Nanobody variants against a bacterial YdeI/OmpD-associated family protein

The target was a bacterial YdeI/OmpD-associated family protein, or possibly one domain of it: MASTNRRDKNGRLKRKPVEMTPDIKQALESAGLRADFDHRPPHQRNEYVAWVTRADHPDIRAKRLNQMLDELGKGGLYMRADDPASRK

The starting nanobody, numbered sequentially along its chain, was: QLQLVESGGGLVQAGGSMRLSCAASGFTYIKMMGWHRQAPGKQRELVAKILGGKISYDDSVKGRFTISRDNTKNTVYLQMNSLKVEDTAVYYCAALDQTPTFFPAYWGQGTQVTVSS

Backbone model:
């Protein structure tokens, strides 16, 4: 399906779908965190993926992915800040 | 080199019990180990995991299944009690290794669990 509607049923601009790299997707799925990720607000999902993928070096990418996995696993955290909406 | 081997599947009557094992070899630091299952015609779904020491279960198995880990053998177990026909699936062990530069994910070959009424 190629249709892109730029607004949802409430008139708000749709976020572009978050395009995961295979390493992020495989980590989320194997760790059973895909639902946790999908339930985050679109800005958080986009920022997590962008943050991990814009790392300049593999060691920094791994540290960022590790932090994302930990925050999704614990809940209640987003980029080291409190995120009450995701508290488990 | 890195390997996950599941064992313990088979046929069991509803209400029965079964224990699955997943032996991991070659891993340096395991970020996560857990079990997923895939029933015929369904998407693979998480059953239970240990992530950073925290245990989590899918709601459909809470109180019936217990995941545990034997660190001396790098083995994770899934004790399945009070089995139901809807628990019938191929069960896959999954592990997420943590290296300094990436997080490779590994899956076992799967073991069939069949629960008959």

Every structure and effect on binding described here was computed rather than measured.

Trial 1. Q98T, in the binder's CDR3, lowered predicted affinity relative to the starting design. Gln98 had made a hydrogen bond to target Asn66, and the shorter, branched threonine kept that bond while also packing against the asparagine. The losses lay elsewhere: binder Lys31 gave up its hydrogen bond to Asn66, and binder Ala94 and Phe103 lost touch with target Ser30 and Ala62, respectively. The cost may therefore have come from unsettling neighbouring contacts. The start remained the working design.

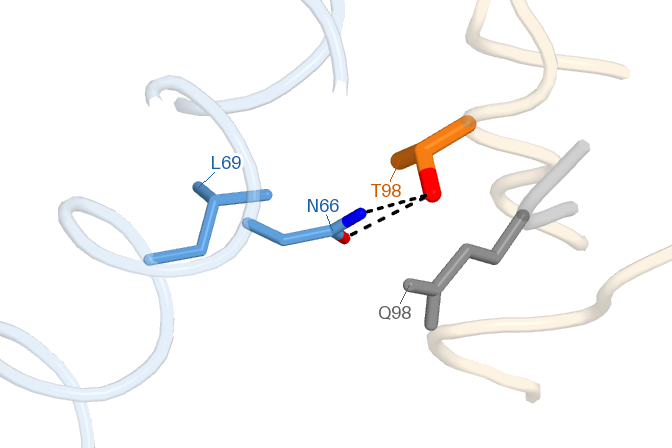
Q98T is shown with the old side chain in gray, the new one in orange, and target Asn66 and Leu69 in blue. The close-ups each come from a single predicted structure, whose polar contacts are dashed; the text counts only contacts that most of the models share.

Trial 2. K54R, in CDR2, improved predicted binding. Lys54 had donated a hydrogen bond to the backbone of target Gly73, but sat near the like charge of target Lys88. Arginine instead lay against target Lys74, while binder Ala94 lost its contact with target Ser30. Arginine is also positive, so any relief from repulsion probably came from where its charge sat. K54R entered the working design.

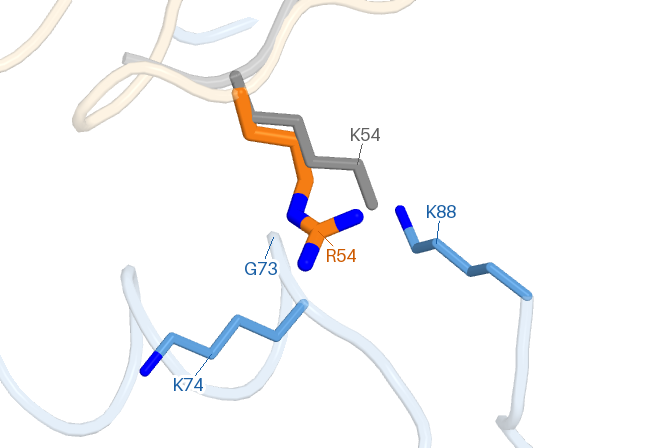
K54R is shown beside target Gly73, Lys74 and Lys88.

Trial 3. K49V+T99L, in CDR2 and CDR3, greatly reduced predicted binding. Binder Lys49 had rested against target Ala31 and Leu33 and hydrogen-bonded to the backbone of the loop residue between them, Gly32. Valine, short and without a side-chain donor, kept only the Ala31 contact. Binder position 99 merely grazed target Ala62 before and after. The contacts pointed to K49V as the likelier cause, though neither substitution was tried alone.

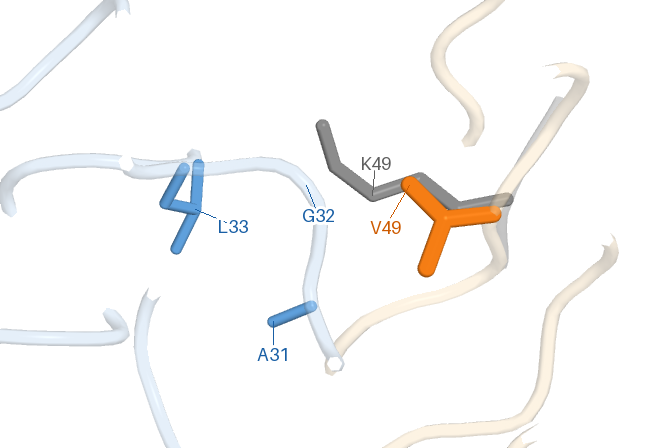
K49V is shown with target Ala31, Gly32 and Leu33.

Trial 4. With F103V, in CDR3, predicted affinity was much lower than for the working design. The phenylalanine had spread across Ala62, Leu65, Asn66 and Leu69, a largely nonpolar face of a target helix. The variant could not be placed reliably on the target, leaving its contacts unknown. Valine is hydrophobic too, but may have been too small to cover this patch.

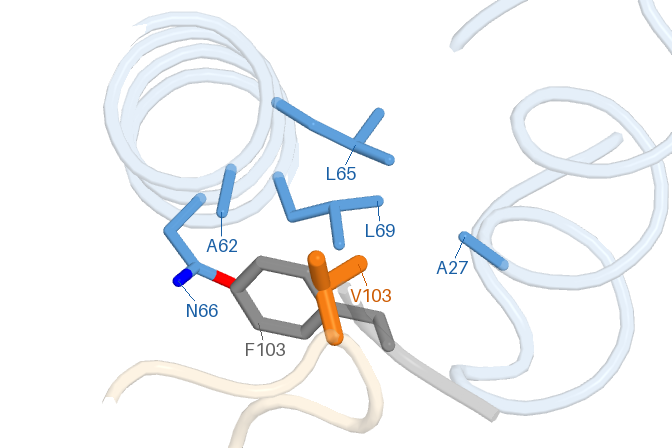
F103V is shown among target Ala27, Ala62, Leu65, Asn66 and Leu69.

Trial 5. F103E sharply reduced predicted binding. It put a carboxylate where the binder's aromatic ring had met target Leu65, Leu69 and their neighbours, and no dependable model of the complex emerged. Burying a charge without a partner is costly, which offered a plausible explanation.

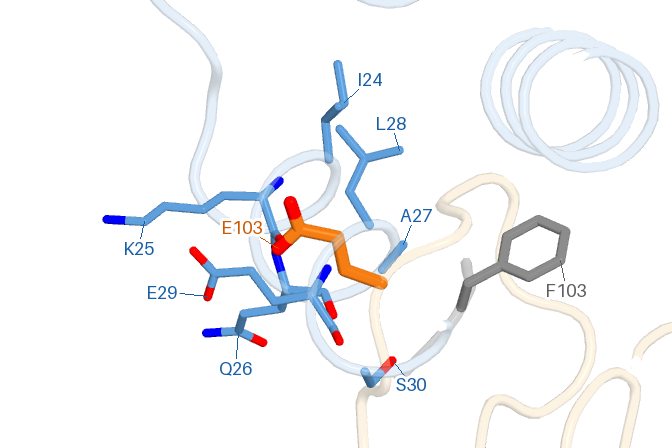
The F103E variant is laid onto the earlier design's pose, with target residues Ile24 through Ser30 drawn.

Trial 6. K31Q+Q98R, in CDR1 and CDR3, gave a far lower predicted affinity. Binder Lys31 had formed a salt bridge with target Asp70 and a hydrogen bond with target Asn66, which binder Gln98 only brushed in this working design. The variant's placement was uncertain. Neutral glutamine could not have kept the salt bridge, and arginine may have crowded the region around Asn66, but the two effects could not be separated.

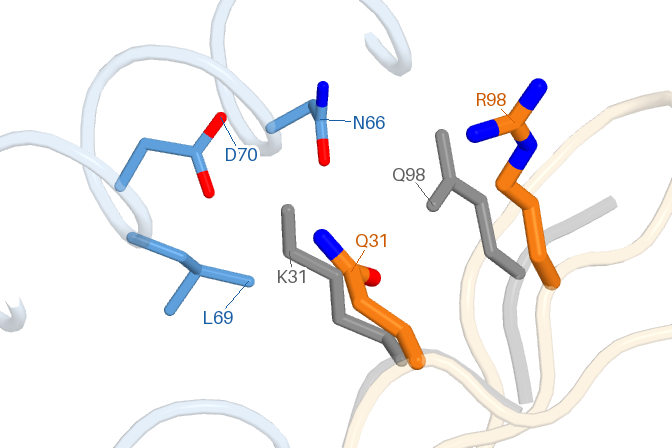
The K31Q+Q98R variant is laid onto the earlier design's pose near target Asn66, Leu69 and Asp70.

Trial 7. T101I, in CDR3, reduced predicted binding by a wide margin. Thr101 had sat against target Pro58, and the isoleucine variant yielded no trustworthy arrangement to compare. Isoleucine keeps threonine's branching but is larger and lacks the hydroxyl. Either difference might have mattered, and the old contact alone did not explain so large a loss.

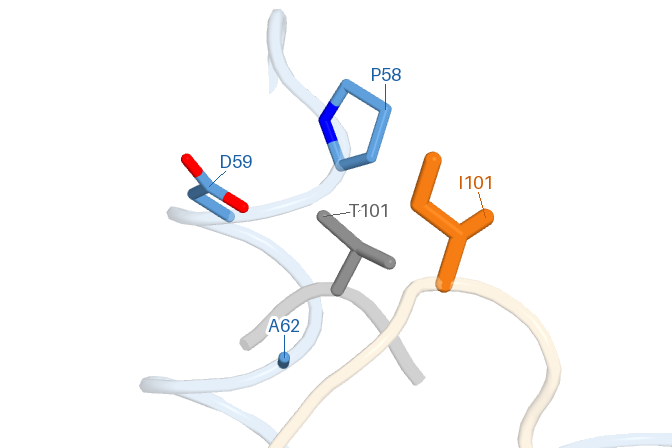
T101I is shown next to target Pro58, Asp59 and Ala62.

Trial 8. For M32F, in CDR1, predicted affinity was much lower. The binder's methionine had lain over target Ser30 and Ala31, whereas the position of the phenylalanine could not be established. A flexible chain can mould itself to such small helical residues, and a rigid, wider ring may not have fitted.

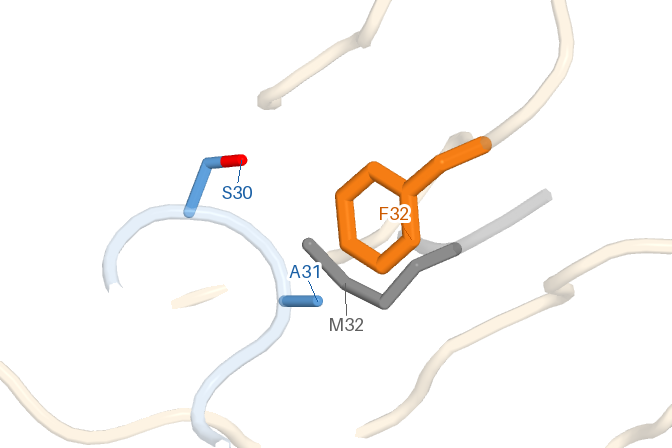
M32F is shown with target Ser30 and Ala31.

Trial 9. K49F+Q98L strongly reduced predicted binding. Binder Lys49 had contacted target Ala31 and Leu33 and bonded to the Gly32 backbone, while binder Gln98 had lightly touched target Asn66. No reliable complex was obtained for the variant. Both new side chains lacked hydrogen-bonding groups, a possible reason for the loss, although neither could be singled out.

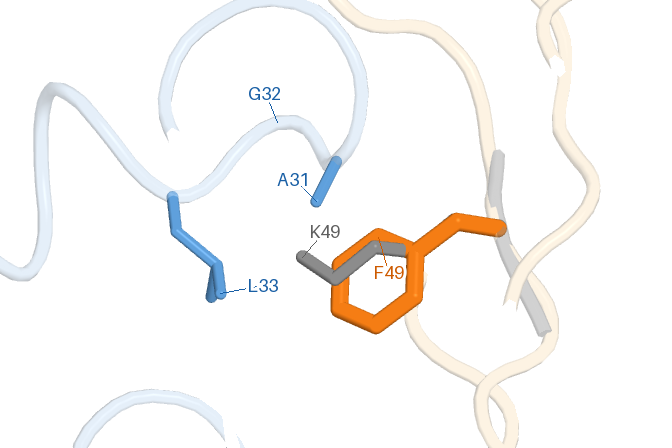
K49F is shown with the variant laid onto the earlier design's pose, beside target Ala31, Gly32 and Leu33.

Trial 10. G52S, in CDR2, gave a higher predicted affinity. Glycine had made no consistent contact with the target, whereas serine formed a hydrogen bond to target Asp70, already the salt-bridge partner of binder Lys31. The gain probably came from giving that carboxylate another partner with little added bulk. The working design now carried G52S+K54R.

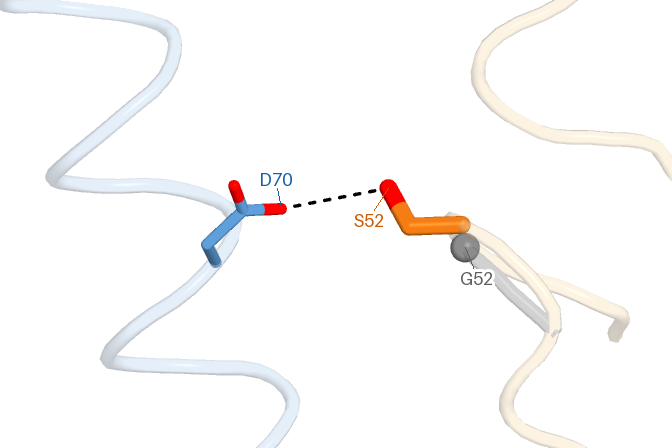
G52S is shown with target Asp70.

Trial 11. F103D left predicted binding greatly reduced against the new working design. Phenylalanine had still covered target Ala62, Leu65, Asn66 and Leu69, and the aspartate variant had no well-defined position on the target. Being both short and charged, aspartate probably combined the drawbacks of valine and glutamate.

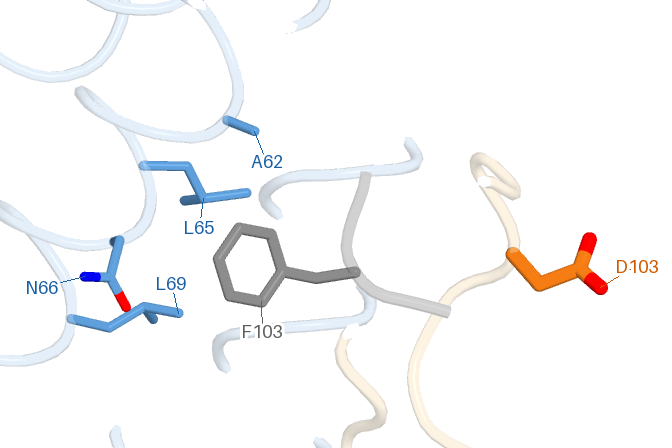
The F103D variant is laid onto the earlier design's pose by target Ala62, Leu65, Asn66 and Leu69.

Trial 12. L96V, in CDR3, lowered predicted affinity steeply. Leu96 had nestled against target Ala27, and the variant's model was too uncertain to show new contacts. Valine is a carbon shorter and branches closer to the backbone, so the result suggested that nonpolar character was not enough without leucine's reach or shape.

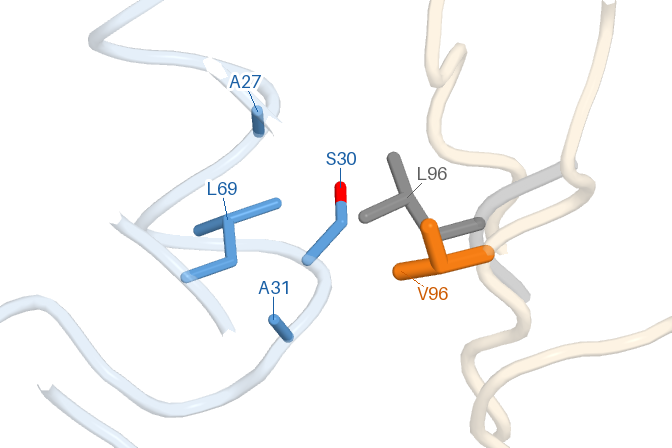
L96V is shown with target Ala27, Ser30, Ala31 and Leu69.

Trial 13. After K31H, predicted binding was much reduced. The binder's lysine had engaged target Asn66 by a hydrogen bond and Asp70 by a salt bridge, while histidine could not be located with confidence. Shorter and mostly uncharged at neutral pH, histidine was probably unable to serve both partners. This agreed with the earlier pair containing K31Q, and this time position 31 was changed alone.

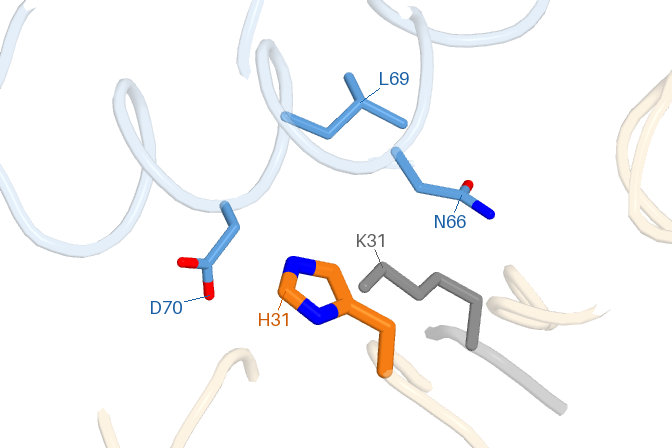
K31H is shown beside target Asn66, Leu69 and Asp70.

Trial 14. L96G produced a far lower predicted affinity. It removed the side chain that had met target Ala27, and no credible bound structure resulted. As with valine, lost nonpolar packing was a likely cause, and glycine may also have loosened CDR3.

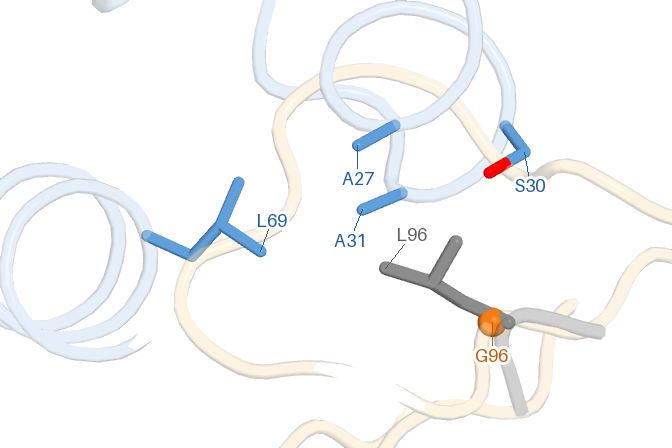
The L96G variant is laid onto the earlier design's pose, with target Ala27, Ser30, Ala31 and Leu69 drawn.

Trial 15. F102A+F103I, in CDR3, improved predicted binding. Binder position 102 only skimmed target Ala62 with either side chain. Ile103 gave up the ring's contact with Ala62 but retained target Leu65, Asn66 and Leu69. Elsewhere, binder Lys31 gained packing against Asn66 and Leu69, as did binder His36 against target Ser30. Trimming two rings may have let the surfaces settle closer, with isoleucine still large enough for the patch, but neither substitution could be credited alone. Both joined the working design.

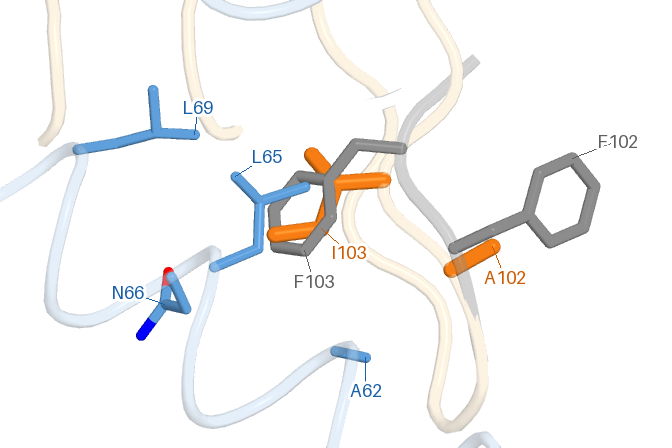
F102A+F103I is shown with target Ala62, Leu65, Asn66 and Leu69.

Trial 16. Q98L made predicted affinity much lower. Glutamine's hydrogen bond to target Asn66 gave way to leucine packing against target Leu65, Asn66 and Leu69, while binder Ile103 lost Leu65 and Asn66. Binder Thr101 left target Pro58, binder Pro100 met target Pro58 and Asp59, and binder Pro104 reached target Asp23. Leucine apparently competed with Ile103 for the same patch and rearranged the loop, with the new contacts failing to repay the old. Gln98 was kept.

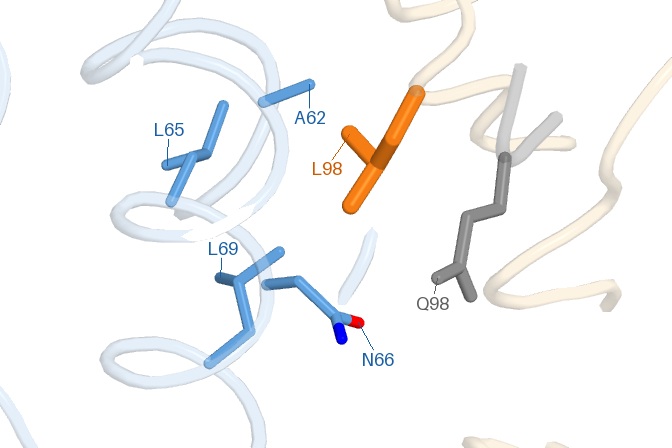
Q98L is shown near target Ala62, Leu65, Asn66 and Leu69.

Trial 17. I103L reduced predicted binding. Where isoleucine had covered target Leu65, Asn66 and Leu69, leucine lay against target Pro22, Asp23 and Gln26, and binder Pro104 also touched Asp23. The hydrogen bonds from binder Lys31 and Gln98 to Asn66 were replaced by ones involving backbone atoms, and Lys31 lost its packing against Leu69. Since the two side chains are isomers, branching rather than size seemed to steer the loop. Ile103 stayed.

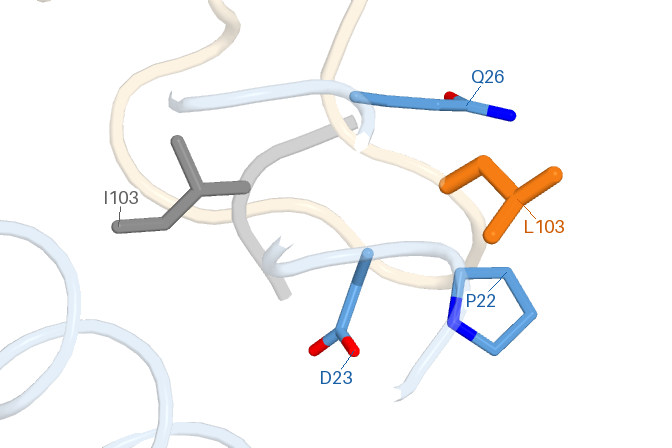
I103L is shown with the old binder laid onto the new pose, beside target Pro22, Asp23 and Gln26.

The best design overall came from trial 15 and carried G52S+K54R+F102A+F103I. Its predicted affinity was far higher than that of the start, and its interface was modelled with confidence.

Its sequence was: QLQLVESGGGLVQAGGSMRLSCAASGFTYIKMMGWHRQAPGKQRELVAKILSGRISYDDSVKGRFTISRDNTKNTVYLQMNSLKVEDTAVYYCAALDQTPTAIPAYWGQGTQVTVSS

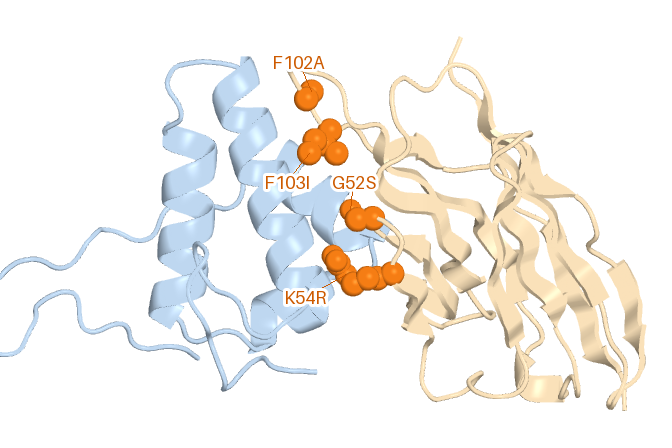
The whole final complex is shown with the target in pale blue, the binder in pale orange and the side chains that differ from the start as orange spheres.

Taken together, the predictions favored a binder that paired nonpolar packing with polar bonds along the target helix bearing Leu65, Asn66, Leu69 and Asp70. Binder position 103 called for a sizeable hydrophobic side chain, either phenylalanine or, in the best design, isoleucine alongside Ala102. Beside that patch, the preferred binder residues were a long, positive Lys31 for target Asn66 and Asp70, a polar Gln98 for Asn66, and a small donor, Ser52, for Asp70. At binder position 54, arginine against target Lys74 was preferred to lysine near target Lys88.

Along the target stretch from Gln26 to Leu33, the predictions favored the reach of binder Leu96 over Ala27, flexible binder Met32 over Ser30 and Ala31, and probably a long donor, binder Lys49, for the target backbone, though that position was changed only in pairs. Binder His36, Leu46, Ala105 and Trp107 also contacted this stretch but were never varied. Against target Pro58, the smaller, polar Thr101 was preferred to isoleucine.

The binder changes to avoid, by these predictions, were a charge or a small side chain at 103, a shorter residue at 96, an aromatic ring at 32, loss of lysine at 31 and probably 49, and leucine at 98. Even threonine at 98 or leucine at 103 carried a predicted cost, suggesting that side-chain shape mattered as well as chemical class.